The target was a HIT domain-containing protein from unclassified Candidatus Latescibacteria, possibly one domain of a longer chain: MKRIYAPWRYEYLISAKKEDECLFCELAKGGDVRSKWILHRGKLWYVVLNIYPYTSGHIMVVCNRHIESFSELTPEENTEFMGLMSRSEKAIKKAYRPHGINVGANLGRSAGAGIVGHLHIHLVPRWHGDTNYMTAIGETRVVSEDLEESYEKLKSSF

The starting binder was a nanobody, numbered sequentially along its chain: QVQLQESGGGLVQAGGSLRLSCAASGRFISLYDMGWFRQAPGKEREFVAAIIPIDGSTKYVDSVKGRFTISRDNSKNTVYLEMNSLKPEDTAVYYCGALFGNPSGLTRPKSYDYWGQGTQVTVSS

The two are predicted to dock like this:
């Protein structure tokens, strides 16, 4: 009945053929309401809340450059990336104490629309029974915290 | 950078119908949740309906369910509110709002990032 977020649908919504139409590129530039969920800006990457989180505390580590794959990264980008992944794991564990964290990326184009992907890595906090058909069936709502609460919990760790 | 322009308000008899439009523009406007709110004199702005771009899902305040329909034409970046079986208590200034990236704020006026100027709807008995 009521929908729980599908993070991959957010990726479809942000896709564009050109860099100047890519939301991830725009967020890399900084500076307006679209940037309000940025947790950290590094030299070559940034960390942002997923606005349609799979679970509370779902974040993304996003490359500043409009590239599709890890194989396109410079050595400097690789070094910063691993540092941010470590910081992000610590931040999530401190803020949420999840049972686990799923880490992953969708590489390459999304099907159907000629979408050019922009390299980003998801970190998704997980708890036993946190995403399921059973929650919807049992009329038990998963209480989604406000993005402002997620921001407050995570921002101080970056 | 987002601009919202409402239209379609007016005076209508009880039981009648109106269709409100909200023309939206701005970069990445297709990613915004779009909501209709209304404000009667001396009252706070209250939620009416919203549409979420990720899957087109909709939400309504109970008092308008079955009478109002929100829809969106993504090719025109326009959101519509079809209002049927109008009642005098539906009289208000109707506002279109745009909300980026805050689904739990969907029904809260303070969470919205942009607003239109409003359009008056008056339902006479």
């Amino acid at each position: 009945m009521k929908r729980i977020y599908a993070p991959w649908r957010y990726e479809y919504l942000i896709s564009a053929k050109k860099e100047d139409e890519c939301l991830f590129c725009e967020l890399a530039k900084g500076g307006d309401v679209r940037s309000k969920w940025i947790l950290h800006r590094g030299k070559l990457w940034y960390v942002v809340l997923n606005i349609y989180p799979y679970t509370s505390g779902h974040i993304m580590v996003v490359c500043n450059r409009h590239i599709e794959s890890f194989s396109e990264l410079t050595p400097e980008e690789n070094t910063e990336f691993m540092g941010l992944m470590s910081r992000s794991e610590k931040a999530i564990k401190k803020a949420y104490r999840p049972h686990g964290i799923n880490v992953g990326a969708n590489l390459g184009r999304s099907a159907g629309a000629g979408i050019v992907g922009h390299l980003h890595i998801h970190l998704v906090p997980r708890w036993h029974g946190d995403t399921n058909y059973m929650t919807a069936i049992g009329e038990t709502r998963v209480v989604s915290e406000d993005l402002e609460e997620s921001y407050e919990k995570l921002k101080s760790s970056f | 950078q987002v601009q919202l322009q409402e239209s379609g308000g007016g005076l209508v008899q009880a039981g009648g119908s109106l269709r409100l439009s909200c023309a939206a523009s701005g970069r990445f406007i297709s990613l915004y949740d779009m909501g209709w709110f209304r404000q009667a004199p001396g009252k706070e702005r209250e939620f009416v309906a919203a549409i979420i771009p990720i899957d087109g899902s909709t939400k309504y305040v109970d008092s308008v369910k079955g009478r109002f329909t929100i829809s969106r034409d993504n090719s025109k970046n326009t959101v519509y509110l079809e209002m049927n079986s109008l009642k005098p208590e539906d009289t208000a200034v109707y506002y279109c709002g745009a909300l980026f990236g805050n689904p739990s704020g969907l029904t809260r006026p303070k969470s919205y990032d942009y607003w239109g100027q409003g359009t008056q709807v008056t339902v006479s008995s």

The site combined helical target residues, including L13, L23, E26, R34, K36 and W37, with loop residues such as I51, Y52 and D146. All structures and binding effects here were computed, not measured. Each mutant was compared with the baseline, the best design up to that point.

## Mutant 1: F100L and N102Q

This CDR3 pair was disfavored by the calculation. Binder F100 had rested against target L23, R34 and I51, while N102 lay on target W37 and hydrogen-bonded to E148. Losing a ring or lengthening the amide could have spoiled the fit, but the mutant could not be placed reliably.

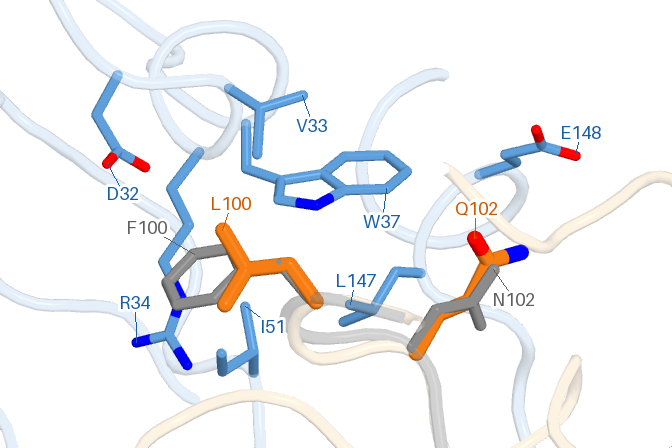
F100L and N102Q near target R34, W37, I51 and E148, with old side chains gray, new ones orange and target residues blue. Here and below, any dashes link polar atoms that lie close in one sampled model; some don't hold up in repeat predictions, and the text doesn't count them.

## Mutant 2: I52D and F100L

Predicted affinity was lower with I52D and F100L. Binder I52, in CDR2, had only grazed target Y52. The pair added a charge there and again removed the ring at 100; with the binding mode uncertain, neither edit could be singled out.

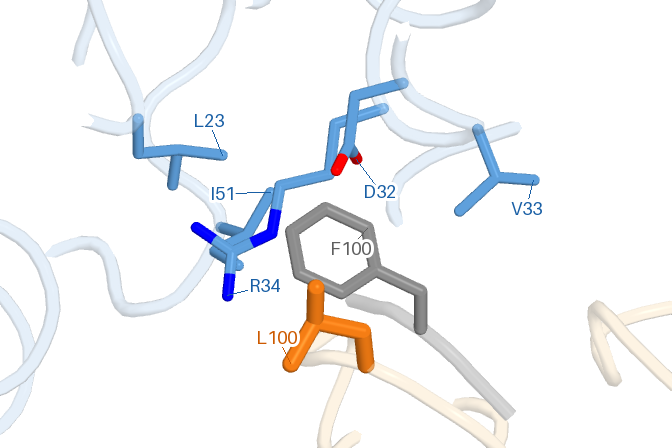
F100L beside target L23, R34 and I51.

## Mutant 3: G101V and Y114R

Together, these CDR3 edits were predicted to impair binding. Binder G101 had hydrogen-bonded through its backbone to target W37, and Y114 had brushed target V33. No dependable pose emerged, though a branched valine may crowd a spot that glycine fits.

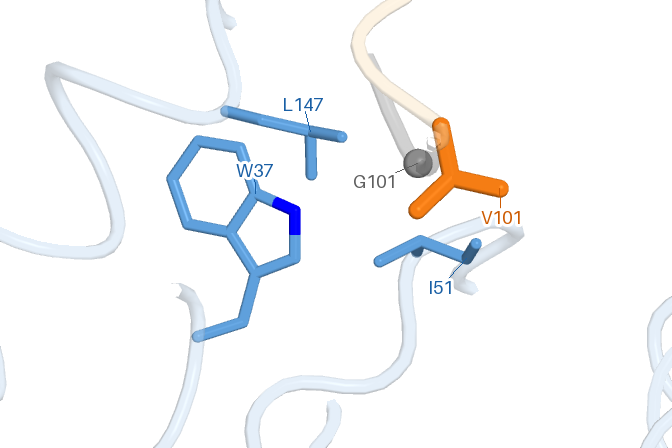
G101V near target W37, I51 and L147.

## Mutant 4: L31N and G101D

The modelled interaction got much weaker with L31N and G101D. Binder L31, in CDR1, had nestled against target L13 and L23, and G101 had bonded to W37. Both replacements brought polar groups toward hydrophobic surfaces, a plausible cost, although their contacts were unresolved.

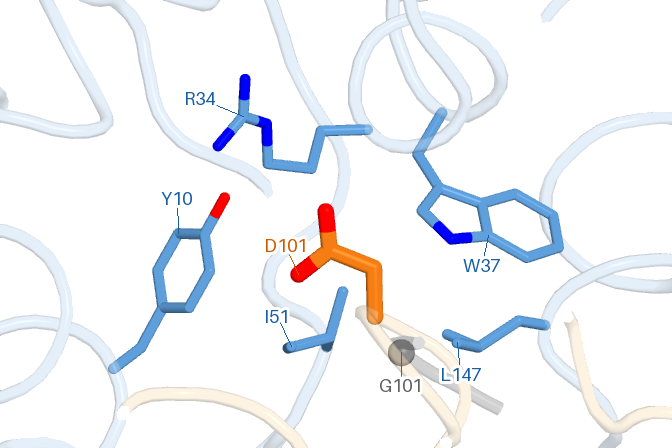
G101D among target W37, I51 and L147.

## Mutant 5: F28Y and D33E

The calculation disfavored this CDR1 pair. Binder F28 had sat among target E21, C22, L23, E26 and R34, and D33 had hydrogen-bonded to target Y52. Each edit kept similar chemistry while extending the side chain, yet the model found no convincing pose.

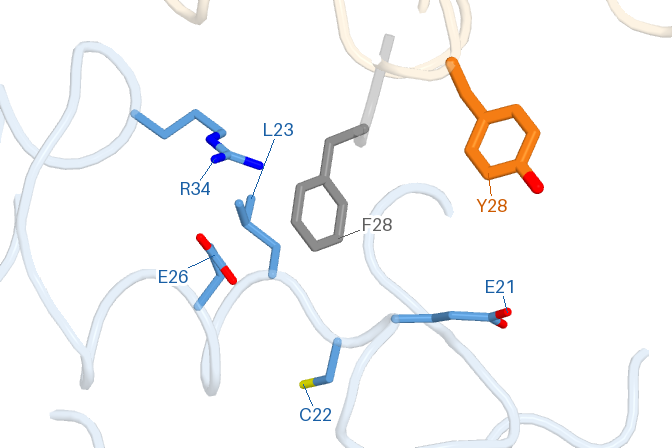
F28Y, laid onto the earlier design's pose, near target C22, L23, E26 and R34.

## Mutant 6: F28Y

On its own, F28Y also lowered predicted affinity, so D33E was not needed for a loss. The placement was again uncertain. The pocket around target C22 and L23 may leave little room for tyrosine's hydroxyl, or offer it no partner.

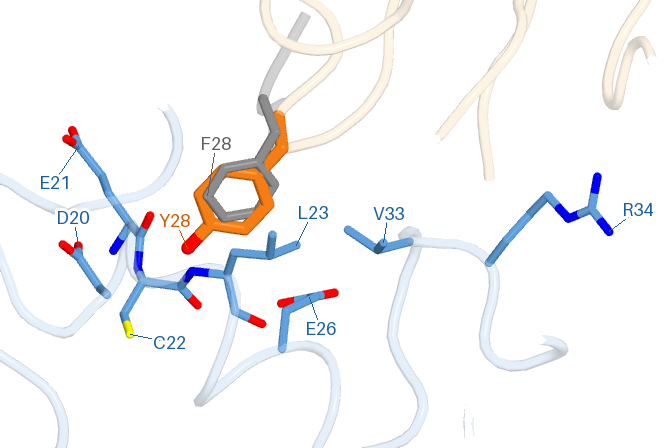
F28Y surrounded by target E21, C22, L23, E26 and R34.

## Mutant 7: R27H

R27H, in CDR1, was predicted to impair binding. The arginine had formed a salt bridge with target E26 and a hydrogen bond to the backbone of target D20. Shorter and mostly uncharged, histidine probably could not do the same, though its position was not established.

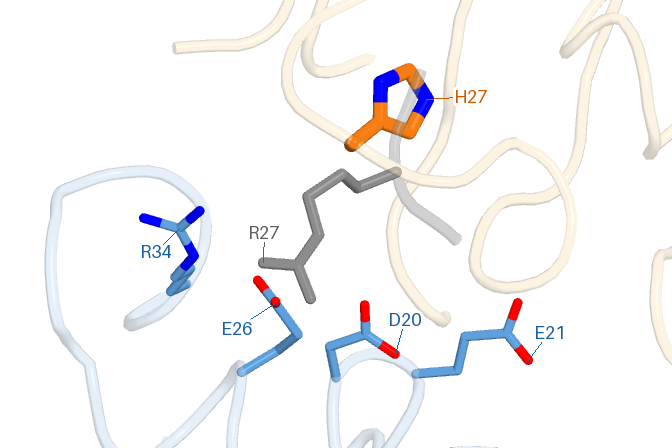
R27H near target D20 and E26.

## Mutant 8: F100Y

With F100Y, the modelled interaction got stronger. The ring stayed against target R34 and I51, traded L23 for W37, and was joined by backbone-mediated hydrogen bonds with target K36 and W37. Binder R27 also gained a backbone hydrogen bond with target R34. Tyrosine seems to suit this partly polar patch, keeping aromatic packing while adding hydrogen-bonding capacity. F100Y entered the baseline.

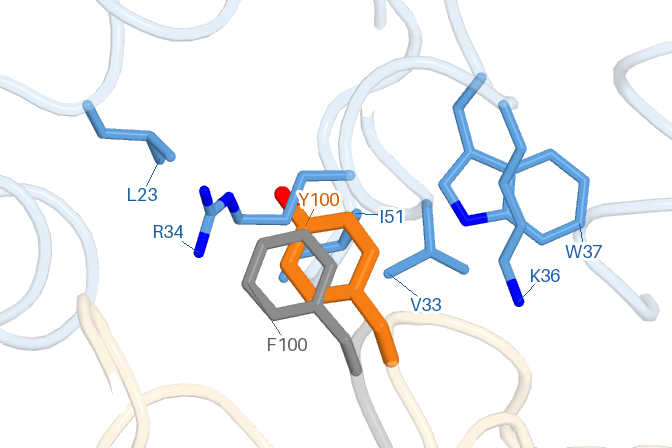
F100Y beside target R34, K36, W37 and I51.

## Mutant 9: L31I and Y100D

Predicted affinity was far lower for L31I with Y100D. Binder L31 had touched target L13, I14 and L23, with a backbone hydrogen bond to Y52, while Y100 covered target R34, W37 and I51. Swapping that ring for a small acid looks the harsher change, but the edits came together and gave no trustworthy pose.

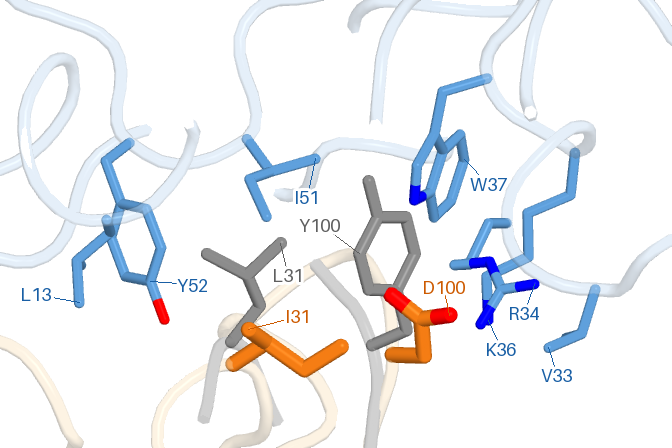
Y100D and L31I, laid onto the earlier design's pose, near target L13, R34, W37 and I51.

## Mutant 10: G105A

G105A, in CDR3, was favored by the calculation. Neither residue made steady contact with the target, but the neighbors changed. Binder N102 gained hydrogen bonds to target D146 and the L147 backbone, and leaned on L147. Meanwhile binder G101 lost its bond to W37, P103 left L147, and S104 lost its bond to D146. Alanine, being less flexible, may have steered the loop into a different arrangement. G105A was carried forward.

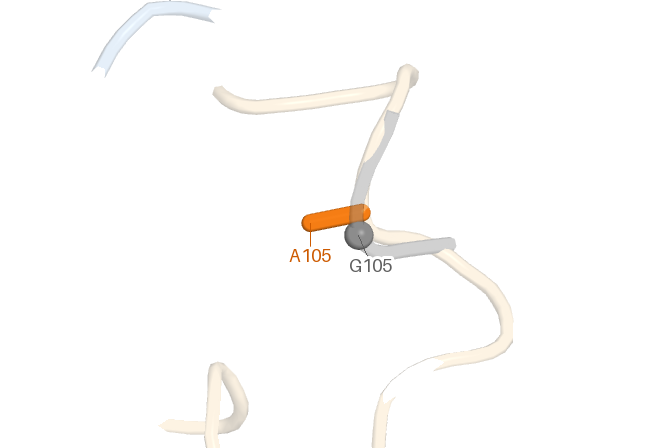
G105A, with no target residue close enough to be drawn.

## Mutant 11: F28R

F28R was predicted to impair binding severely. Target E21 and E26 might seem to invite a positive charge, but binder F28 had also contacted target C22, L23 and R34. The pose was unreliable; together with F28Y, the result suggests that this pocket prefers a wholly nonpolar ring.

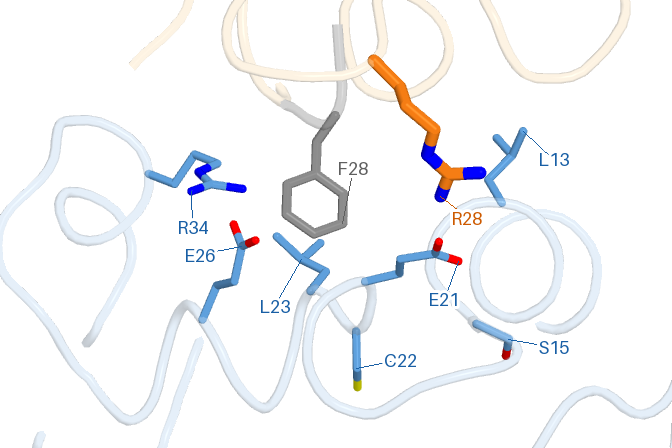
F28R among target E21, C22, L23, E26 and R34.

## Mutant 12: S104T and D113E

These CDR3 edits weakened the modelled interaction. Binder T104 still touched target D146, and E113 kept both the V33 contact and the salt bridge with target K36. The losses lay elsewhere: binder Y100's backbone bond with W37, and N102's bonds to D146 and L147. The extra bulk of either edit may have nudged the loop.

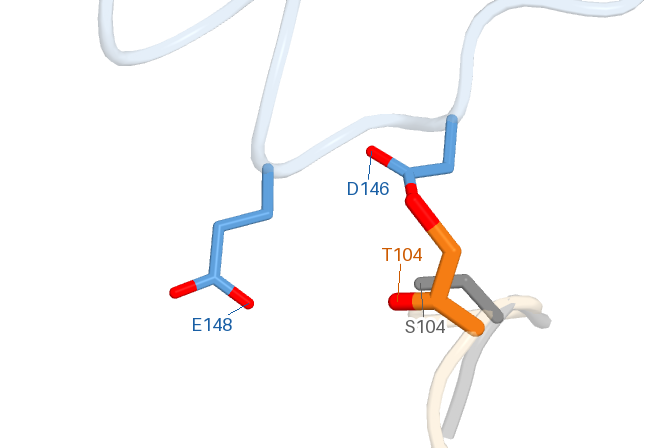
S104T near target D146 and E148, with the old binder laid onto the new pose.

## Mutant 13: I29L and Y100L

The calculation disfavored I29L with Y100L. Binder position 29 had no steady target contact before or after. L100 still reached target R34 and I51 but gave up tyrosine's contacts with K36 and W37, and binder R27 lost its backbone bond with R34. Leucine appears too small to span the patch, though I29L may have contributed.

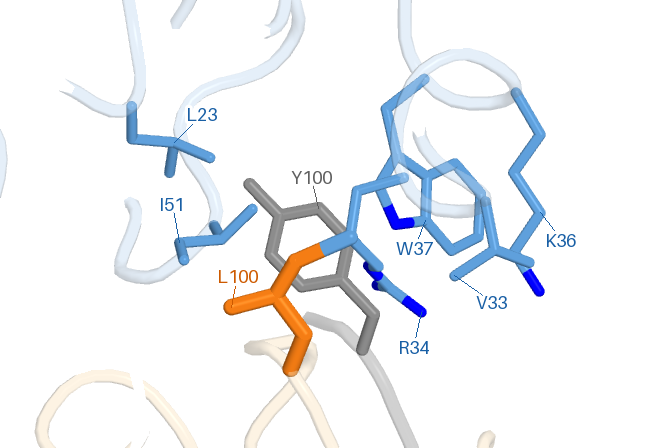
Y100L beside target R34, K36, W37 and I51.

## Mutant 14: S30Y and D33G

Predicted affinity was much higher with this CDR1 pair. Binder S30 had scarcely reached target L13, whereas Y30 lay against it. G33 surrendered the hydrogen bond to target Y52 and only skimmed that residue. Binder P53 also settled onto L13, and R27 onto E26. Better burial of L13, relief from desolvating an acid, or both could explain the gain. Both edits joined the baseline.

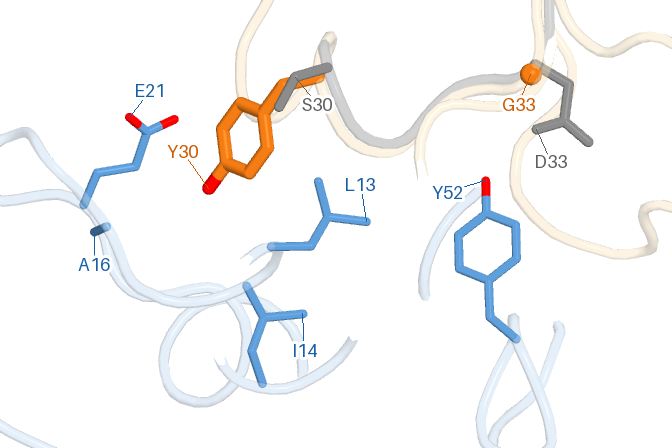
S30Y and D33G near target L13, I14 and Y52.

## Mutant 15: L31D

L31D made the modelled interaction far weaker. The aspartate formed a salt bridge with target R34 but abandoned leucine's contacts with L13, I14, L23 and Y52. Binder R27 lost its packing against E26 and its backbone bond with R34, whose positive charge now sat close to its own, and F28 slipped off E21. The salt bridge apparently could not repay the lost hydrophobic fit.

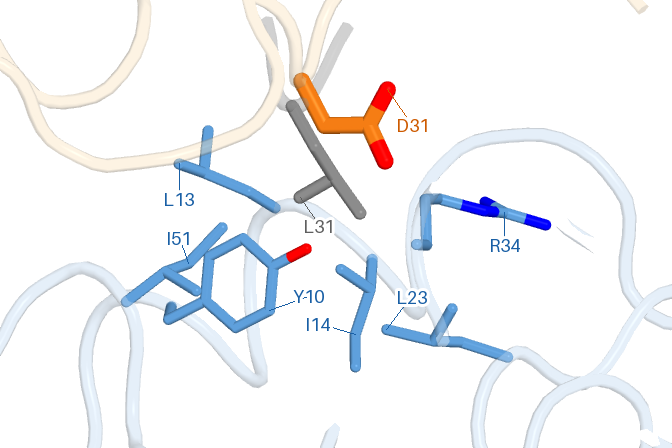
L31D among target L13, I14, L23 and R34.

## Mutant 16: G101I and P103F

This CDR3 pair was strongly disfavored by the calculation. Binder G101 had lightly touched target W37, I51 and L147, while P103 rested on target Y52. Added bulk or the loss of glycine's and proline's backbone preferences may have distorted the loop, but there was no clear pose to confirm it.

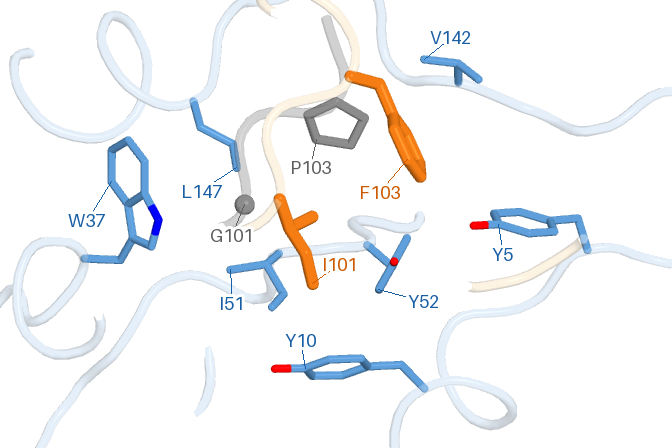
G101I and P103F near target W37, I51, Y52 and L147.

## What the target wants

The best design was mutant 14, carrying S30Y, D33G, F100Y and G105A. Its predicted binding was far better than the start's, with a confidently modelled interface: QVQLQESGGGLVQAGGSLRLSCAASGRFIYLYGMGWFRQAPGKEREFVAAIIPIDGSTKYVDSVKGRFTISRDNSKNTVYLEMNSLKPEDTAVYYCGALYGNPSALTRPKSYDYWGQGTQVTVSS

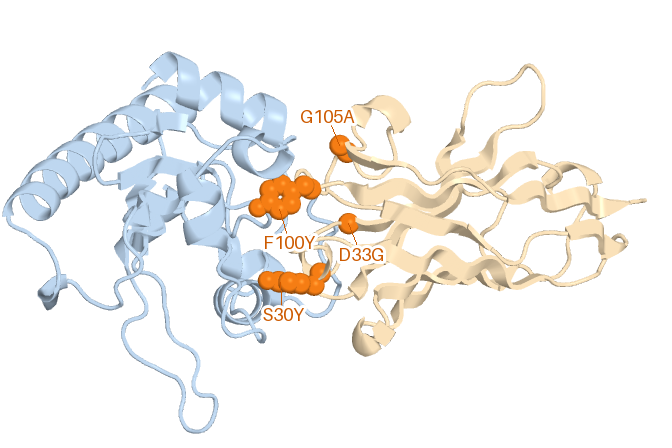
The final complex, target pale blue and binder pale orange, with side chains that differ from the start as orange spheres.

In CDR1, the predictions favor arginine at 27 for target E26, phenylalanine at 28 for the pocket around C22 and L23, and leucine at 31 for L13, I14 and L23. Y30, covering target L13, was favored together with glycine at 33. In CDR2, P53 and I54 supplied further packing around target Y52, though neither was varied.

In CDR3, they favor tyrosine at 100 across target R34, W37 and I51, and alanine at 105, probably for loop shape. Binder N102 hydrogen-bonded to target D146 and L147 and P103 lay on Y52, while R108 and D113 formed salt bridges with target D146 and K36.

The predictions argue against polar or charged replacements at 28 and 31, even with an opposite charge nearby. Replacing G101 or putting a non-aromatic residue at 100 also looks risky, though those edits were only tried in pairs.